# Designing a nanobody against CheD

The starting design is a nanobody modelled with all three binding loops, CDR1, CDR2 and CDR3, and part of its framework resting against the chemoreceptor glutamine deamidase CheD from Thermodesulfobacterium. Every structure and every effect on binding described here comes from computation rather than measurement.

Target sequence: MKVKVDMGQYQILKDKPVVLTTGFLGSGLAIGVVDKTKTQGGLCCFVLPYKDLDLEIEEGVTIFSGESLIPLFLEEIERSGISWGNAKIVVAGGGVYQNNPDFLNLTEVNLKIVKMMFKRYMIPEDQVIFRVGLNSGVKVEVDLEEKVVKIKIDGKEEKL

Starting nanobody: QVQLVESGGSLVQPGGSLRLSCAASGRTSGTLLMGWFRQAPGKEREFVAAIFVNGGLTNYADSAKGRFTLSRDNTKNTVYLQMNSLKPDDTAVYYCAALEVGSGGFGEGDFTYWGQGTQVTVSS

Predicted complex (target, then binder):
């Protein structure tokens, strides 16, 4: 029922009533995309900003940066037949709070990369819902059947 | 599992220099970030400097900029904190920390491993 998307990875699924979910995101960002009409969508998450920071942790397993991951994710969303105009697009994470004051300025850097990639792929910024820089960490879920993106904070959730 | 061992803490005079080392051992392939925090008596632990394991990108607390340099030896899984122009206010226990794959943050509550600490004392 739930499919976890690991840090530095993405998944895109169709024709399955599943929920894509992240782990807890402190400084990390997630991009959630869900089709408004069909049971399909995707979720990616990352914390590393630049391509030269990509980290191979074992043969064939790489933790990808936003610069590496986002283009792959957006291109595969398009190839899956999801139209940006017929999708909900949510960016969430990058929390700044007492136990995560963003020492590396990752929220600003990673958000800038997301916005630059959206511009490259002709995704209008006003079509995207941003929940970035909140005073808490979050989990992000993409519910393919309900066609919503959920942002979970301390046992509460916002459905978008 | 990662074990972190700090070394190099000592007594130095104001204006002096000191180099701290942190050796990481165990299953280090999943470590994204290594860094230094410090804690003076009666104060909260505070960030000093951090380096991405791959690519070498660094960041520093305002109190460390221009005086401290963080570097990493990839072949030894070791990070170094070169501290110059030391001040009495730099007196603290210095802790090495590592952030693992799967963590979304860099705070004390994330999947971060901590060393035992090394004492730095700046006094005349």
């Amino acid at each position: 029922m739930k499919v976890k998307v690991d840090m530095g990875q993405y998944q895109i699924l169709k024709d399955k009533p599943v929920v894509l979910t992240t782990g807890f995101l402190g400084s990390g960002l997630a991009i959630g995309v869900v089709d408004k009409t069909k049971t399909q969508g995707g979720l990616c998450c990352f914390v590393l900003p630049y391509k030269d920071l990509d980290l191979e942790i074992e043969e064939g397993v790489t933790i990808f940066s936003g610069e590496s991951l986002i283009p792959l994710f957006l291109e595969e969303i398009e190839r899956s037949g999801i139209s940006w105009g017929n999708a909900k697009i949510v960016v969430a994470g990058g929390g700044v709070y007492q136990n995560n004051p963003d020492f590396l300025n990752l929220t600003e850097v990673n958000l800038k990369i997301v916005k630059m990639m959206f511009k490259r792929y002709m995704i209008p910024e006003d079509q995207v819902i941003f929940r970035v820089g909140l005073n808490s960490g979050v989990k992000v879920e993409v519910d393919l059947e309900e066609k919503v993106v959920k942002i979970k904070i301390d046992g509460k959730e916002e459905k978008l | 599992q990662v074990q972190l061992v700090e070394s190099g803490g000592s007594l130095v005079q104001p204006g002096g220099s000191l180099r701290l080392s942190c050796a990481a051992s165990g299953r280090t392939s999943g470590t994204l970030l290594m860094g230094w925090f410090r804690q003076a008596p009666g104060k909260e632990r505070e960030f000093v400097a951090a380096i991405f394991v791959n690519g070498g990108l660094t960041n520093y607390a305002d109190s460390a900029k221009g005086r401290f340099t963080l570097s990493r030896d990839n072949t030894k899984n070791t990070v170094y904190l070169q501290m110059n122009s030391l001040k009495p206010d730099d007196t603290a226990v210095y802790y090495c920390a590592a952030l693992e794959v799967g963590s979304g943050g860099f705070g004390e509550g994330d999947f971060t491993y901590w060393g035992q600490g090394t004492q730095v004392t700046v006094s005349s």

Numbering is sequential along each chain and follows no antibody scheme. In CDR1, Ser29, Leu32 and Leu33 meet target Ile57, Leu48 and Leu104, respectively. CDR2 lies along target Tyr50, Leu53 and Asp54, while framework Phe37 and Phe47 sit against target Phe103. CDR3 hydrogen-bonds to a glycine-rich target loop and sets its Phe106 among hydrophobic side chains.

## 1. L33I

What happens when L33I moves the branch point of a CDR1 side chain? The candidate ranks about level with the starting design, which remains the running best. Ile33 rests on target Leu104 just as leucine does, suggesting that either shape supplies enough hydrophobic surface.

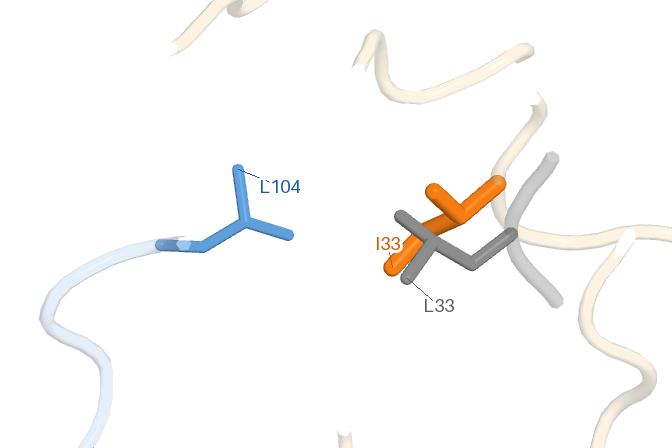
L33I is shown beside target Leu104, with the old side chain gray, the new one orange and the target residue blue. The close-ups each come from a single predicted structure, whose polar contacts are dashed; the discussion ignores those that don't recur across predictions.

## 2. N59A

How does N59A, which removes an amide from CDR2, affect the design? Predicted binding is essentially unchanged, so Asn59 stays.

Asparagine hydrogen-bonds to the backbone of target Phe103, whereas alanine packs against that residue. Binder Phe52 also gains contact with Phe103, while binder Asn54 stops packing against target Leu53. These gains and losses may offset each other.

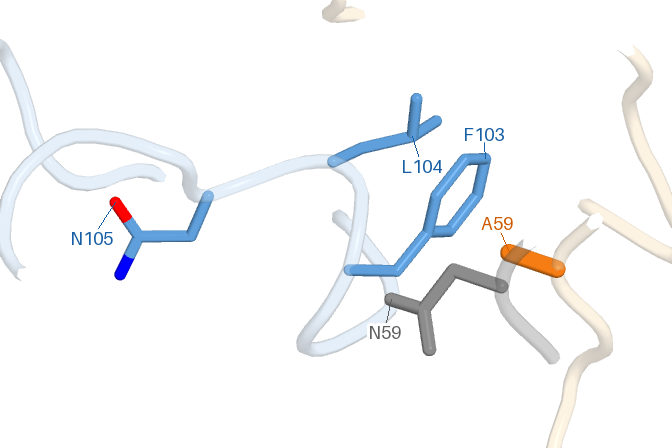
N59A is shown with target Phe103, Leu104 and Asn105.

## 3. F52L and G55R

What comes of pairing F52L with G55R in CDR2? Together they are predicted to impair binding, and neither is kept.

In the running best, Phe52 lies against target Leu48 and Leu53, and Gly55 only grazes target Asp52. The candidate cannot be placed reliably, so its contacts are unknown. Losing the ring could cost packing, and a long arginine could be hard to accommodate, but the pair does not separate these effects.

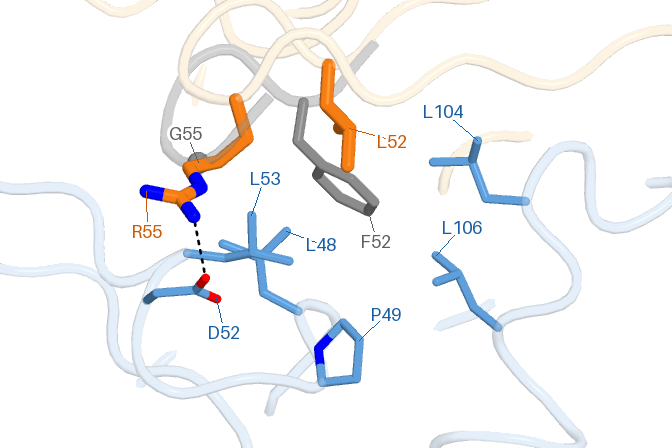
F52L and G55R appear with target residues including Leu48, Asp52 and Leu53.

## 4. F52Y

What if F52Y keeps that ring and adds a hydroxyl? The ranking hardly moves, and Phe52 is retained. Tyr52 maintains contact with target Leu53 but loses Leu48, so that particular contact seems dispensable while an aromatic ring still covers Leu53.

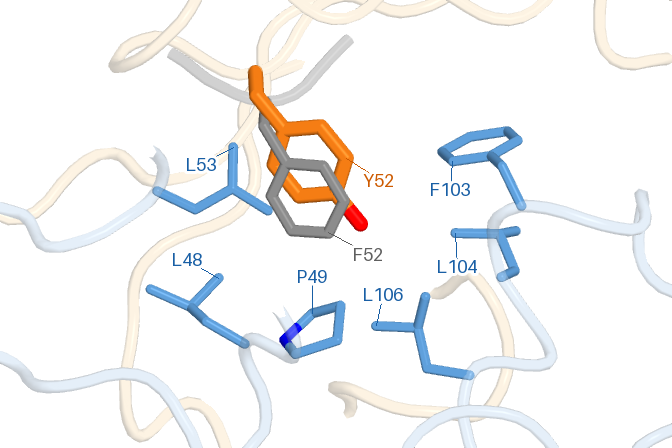
F52Y is drawn among target residues including Leu48, Leu53 and Phe103.

## 5. G55E

How does the CDR2 loop respond to an acidic side chain through G55E? This candidate is a poorer predicted binder and is set aside.

Gly55 sits at the very edge of contact with target Asp52, and the glutamate variant yields no dependable pose. Repulsion between neighboring carboxylates is a plausible cause, though no reliable structure confirms it.

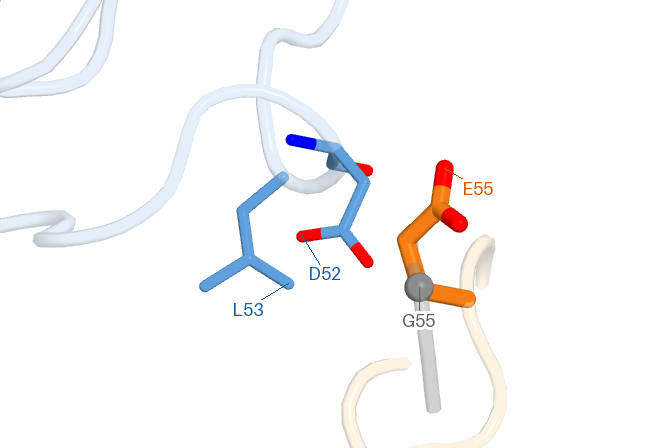
G55E is shown near target Asp52 and Leu53.

## 6. N54Y

What does N54Y, a swap of amide for aromatic ring in CDR2, do to the complex? It is predicted to destabilize it, so Asn54 stays.

Asn54 both touches target Leu53 and hydrogen-bonds to the backbone of target Asp54. With tyrosine, the binder's placement becomes uncertain. The larger side chain probably cannot reproduce the short amide's bonding geometry.

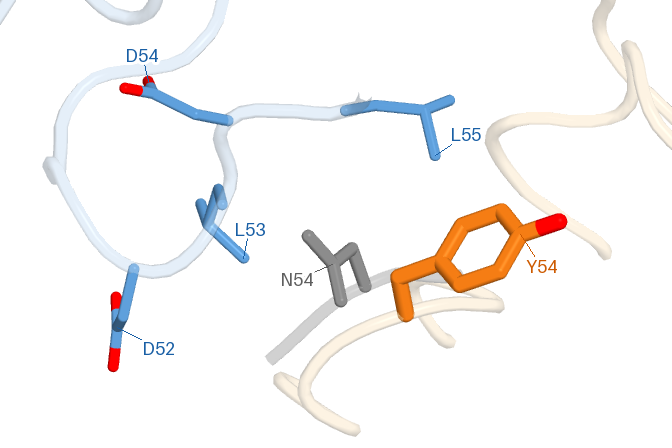
N54Y appears alongside target Asp52, Leu53, Asp54 and Leu55.

## 7. N54G and G55E

How does G55E fare alongside N54G, which shifts the glycine back by one position? The pair ranks lower than the running best and is dropped.

Again, no trustworthy pose emerges. Glycine lacks the side chain with which Asn54 engages target Leu53 and Asp54, and glutamate again replaces the glycine near target Asp52. Since G55E ranks lower by itself, the separate effect of N54G remains unknown.

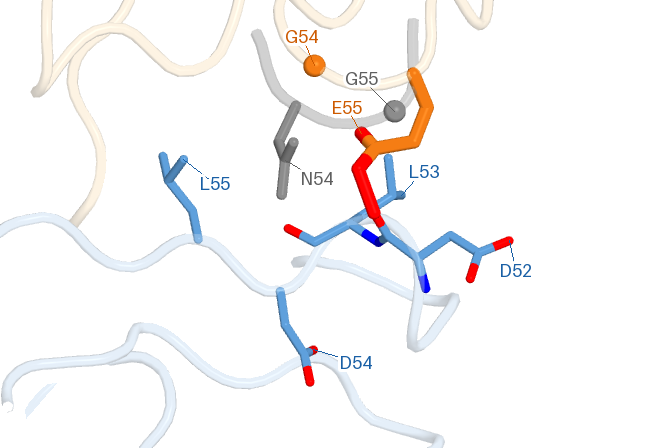
N54G and G55E are drawn with target Asp52 through Leu55.

## 8. L33G

What follows when L33G removes a CDR1 side chain altogether? The mutation is predicted to diminish binding, leaving the starting design as the running best.

Leu33 covers target Leu104, whereas the glycine variant has no well-defined placement. Given that isoleucine is tolerated, hydrophobic bulk appears to matter here more than exact shape. Glycine may also loosen the loop.

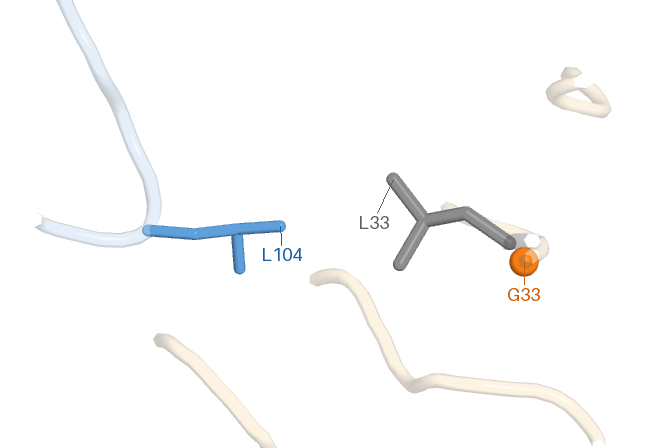
The L33G variant is laid onto the earlier design's pose beside target Leu104.

## 9. L57R and F106L

What is the effect of combining L57R in CDR2 with F106L in CDR3? The pair is predicted to improve binding, and this candidate becomes the running best.

Arg57 preserves leucine's packing against target Tyr50 and adds a salt bridge to target Asp52. Arginine suits such a site because its hydrocarbon stem can lie on a ring while its charged tip reaches an acid.

At binder position 106, the smaller leucine keeps target Val47 but gives up packing with target Leu104 and Leu106, along with a backbone hydrogen bond to target Asn100. Elsewhere, binder Phe52 gains target Phe103, and binder Asn54 loses its packing with target Leu53. The salt bridge is an attractive explanation, but this candidate alone cannot assign credit to either mutation.

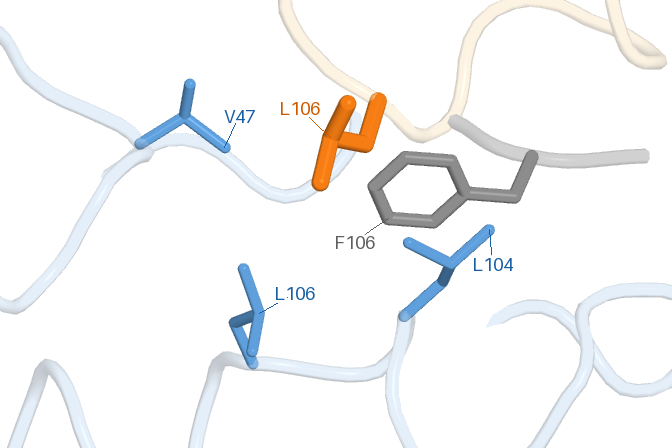
F106L is shown with target Val47, Leu104 and Leu106, with the old binder laid onto the new pose.

## 10. V101K

How does a positive charge fare in CDR3, introduced by V101K? The candidate ranks lower, so Val101 is kept.

Valine contacts target Ile63, and lysine reaches both Ile63 and target Ile57. Binder Phe52 and Asn54 gain contacts too, although binder Leu33 loses target Phe103. The added contacts do not explain the decline. One possibility is that placing a charge beside hydrophobic isoleucines costs more than the extra packing returns.

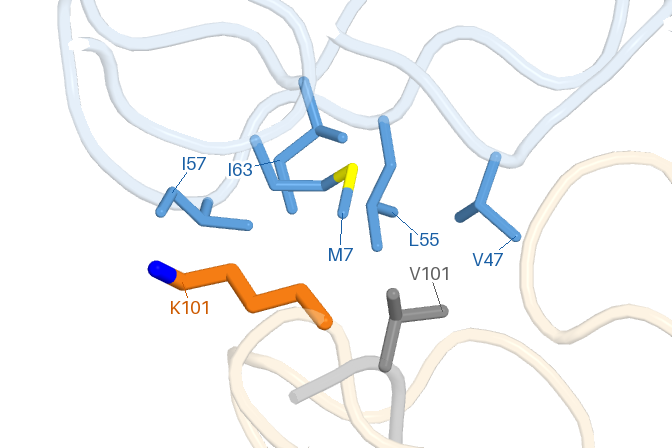
V101K appears among target residues including Ile57 and Ile63.

## 11. G30R

What happens when G30R puts a long, charged side chain into CDR1? It is predicted to boost binding and joins L57R and F106L in the running best.

Gly30 scarcely reaches target Leu55 and Ile57, whereas Arg30 packs against Ile57, presumably through its hydrocarbon stem. The pose also shifts. Binder Phe37 gains target Phe103, and binder Phe52 gains target Leu48 and Leu104. Meanwhile, binder Leu33 and Ala50 leave Phe103, and binder Phe47 leaves target Pro101. The benefit could come from the new contact, the repositioning or both.

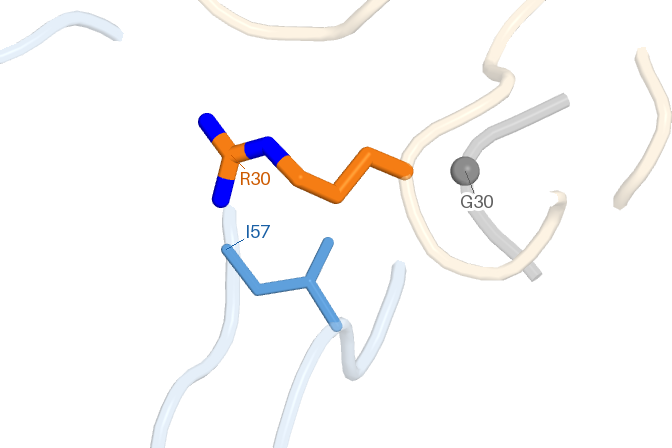
G30R is shown next to target Ile57.

## 12. G104Y

What does G104Y, replacing a CDR3 glycine with a large ring, change? Predicted binding stays about the same, and Gly104 is retained.

Gly104 forms backbone-to-backbone hydrogen bonds with target Gly26, Ser27 and Gly28. Tyrosine trades these for packing against target Phe24. The binder shifts, bringing its Ser29, Leu33 and Phe47 against target Ile57, Phe103 and Pro101, respectively, while its Phe37 and Phe52 lose their recent gains. Aromatic packing in this altered pose may roughly compensate for the lost bonds.

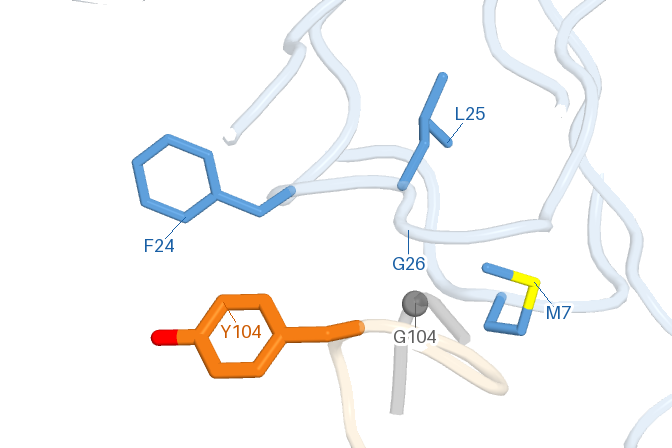
G104Y is drawn with target Met7, Phe24, Leu25 and Gly26.

## 13. G55S

How does G55S, a small polar substitution in CDR2, compare with the running best? It gives a better predicted binder and is carried forward.

Ser55 settles against target Asp52, which glycine only brushes. Elsewhere, the same contacts come and go as with G104Y, which leaves the ranking level, so the local fit may be what counts. A small, neutral side chain seems to suit this spot better than glutamate, although the two are tested in different backgrounds.

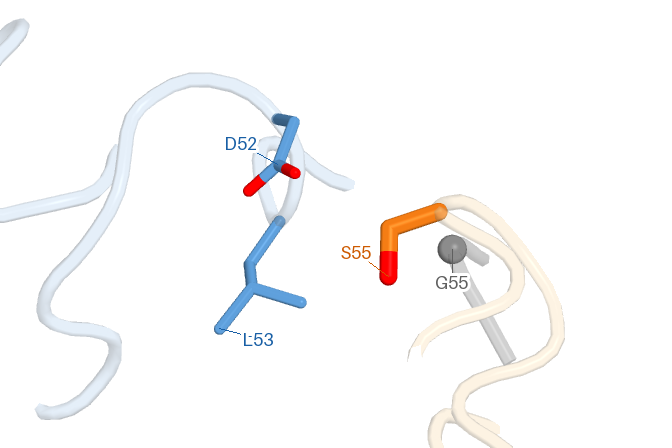
G55S appears beside target Asp52 and Leu53.

## 14. R57L

What if R57L restores the original CDR2 leucine? The reversal is predicted to impair binding severely, so Arg57 stays.

Arginine's packing with target Tyr50 and salt bridge to target Asp52 both vanish, and leucine makes no consistent contact. This candidate isolates position 57, showing that the running best depends heavily on arginine in these predictions, probably through its charge pairing. F106L remains untested alone.

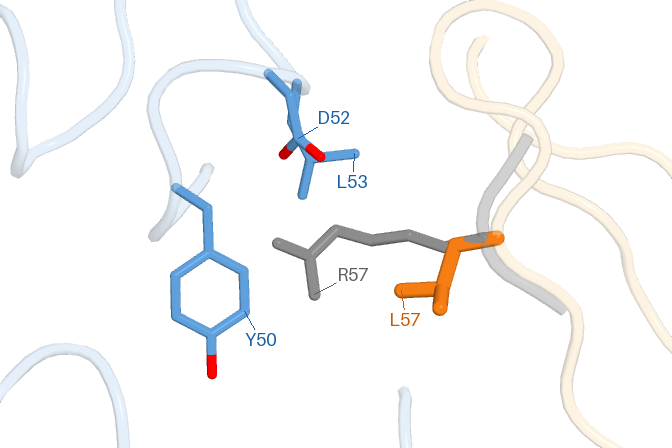
R57L is shown with target Tyr50, Asp52 and Leu53.

## 15. F52M

What results when F52M exchanges the CDR2 ring for a flexible hydrophobic chain? The candidate ranks far lower, and Phe52 is kept.

Met52 touches target Leu53 and Phe103 just as phenylalanine does, so the contact partners do not account for the drop. A flat, rigid ring may fill the space better. That inference fits both the tolerance of tyrosine and the lower rank of the pair containing F52L.

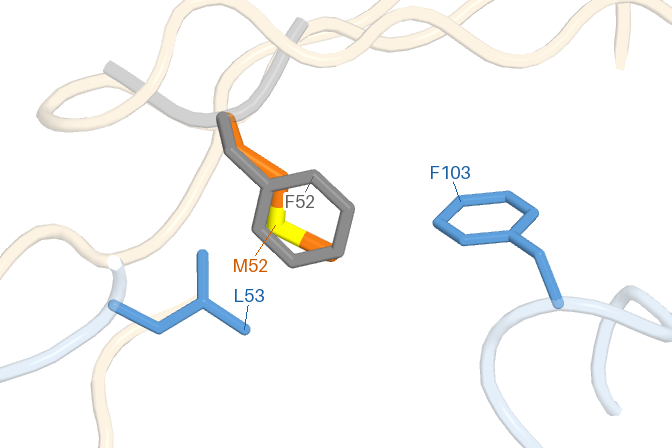
F52M is drawn with target Leu53 and Phe103.

## The final design and what the predictions favor

The overall best is candidate 13, which carries G30R, G55S, L57R and F106L. It ranks far higher than the starting design, and its interface is predicted with confidence.

Final nanobody: QVQLVESGGSLVQPGGSLRLSCAASGRTSRTLLMGWFRQAPGKEREFVAAIFVNSGRTNYADSAKGRFTLSRDNTKNTVYLQMNSLKPDDTAVYYCAALEVGSGGLGEGDFTYWGQGTQVTVSS

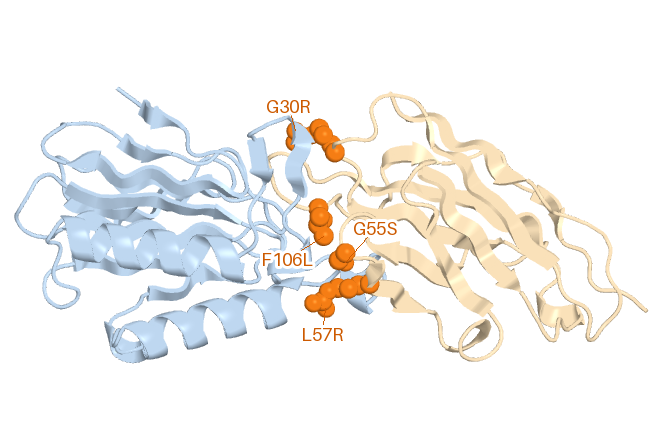
The whole final complex is shown with the target pale blue, the binder pale orange and the side chains that differ from the start as orange spheres.

The predictions favor hydrophobic cover for target Phe103 and Leu104, supplied by binder residues including Leu33, Phe47, Phe52, Leu99 and Phe111. Position 33 accepts leucine or isoleucine, while position 52 does best with an aromatic ring. Along target Tyr50 to Leu55, they favor a polar CDR2: Asn54 for backbone hydrogen bonds, a small Ser55 against target Asp52, and especially Arg57 to pair with that acid.

In CDR1, Arg30 is favored over glycine beside target Ile57. In CDR3, hydrophobic Val101 and Leu106 meet target Ile63 and Val47, respectively, and Gly104 bonds to the glycine-rich loop, though tyrosine there ranks similarly. The binder substitutions to avoid, by these predictions, are glycine at 33, methionine at 52, tyrosine at 54, glutamate at 55, a return to leucine at 57 and lysine at 101.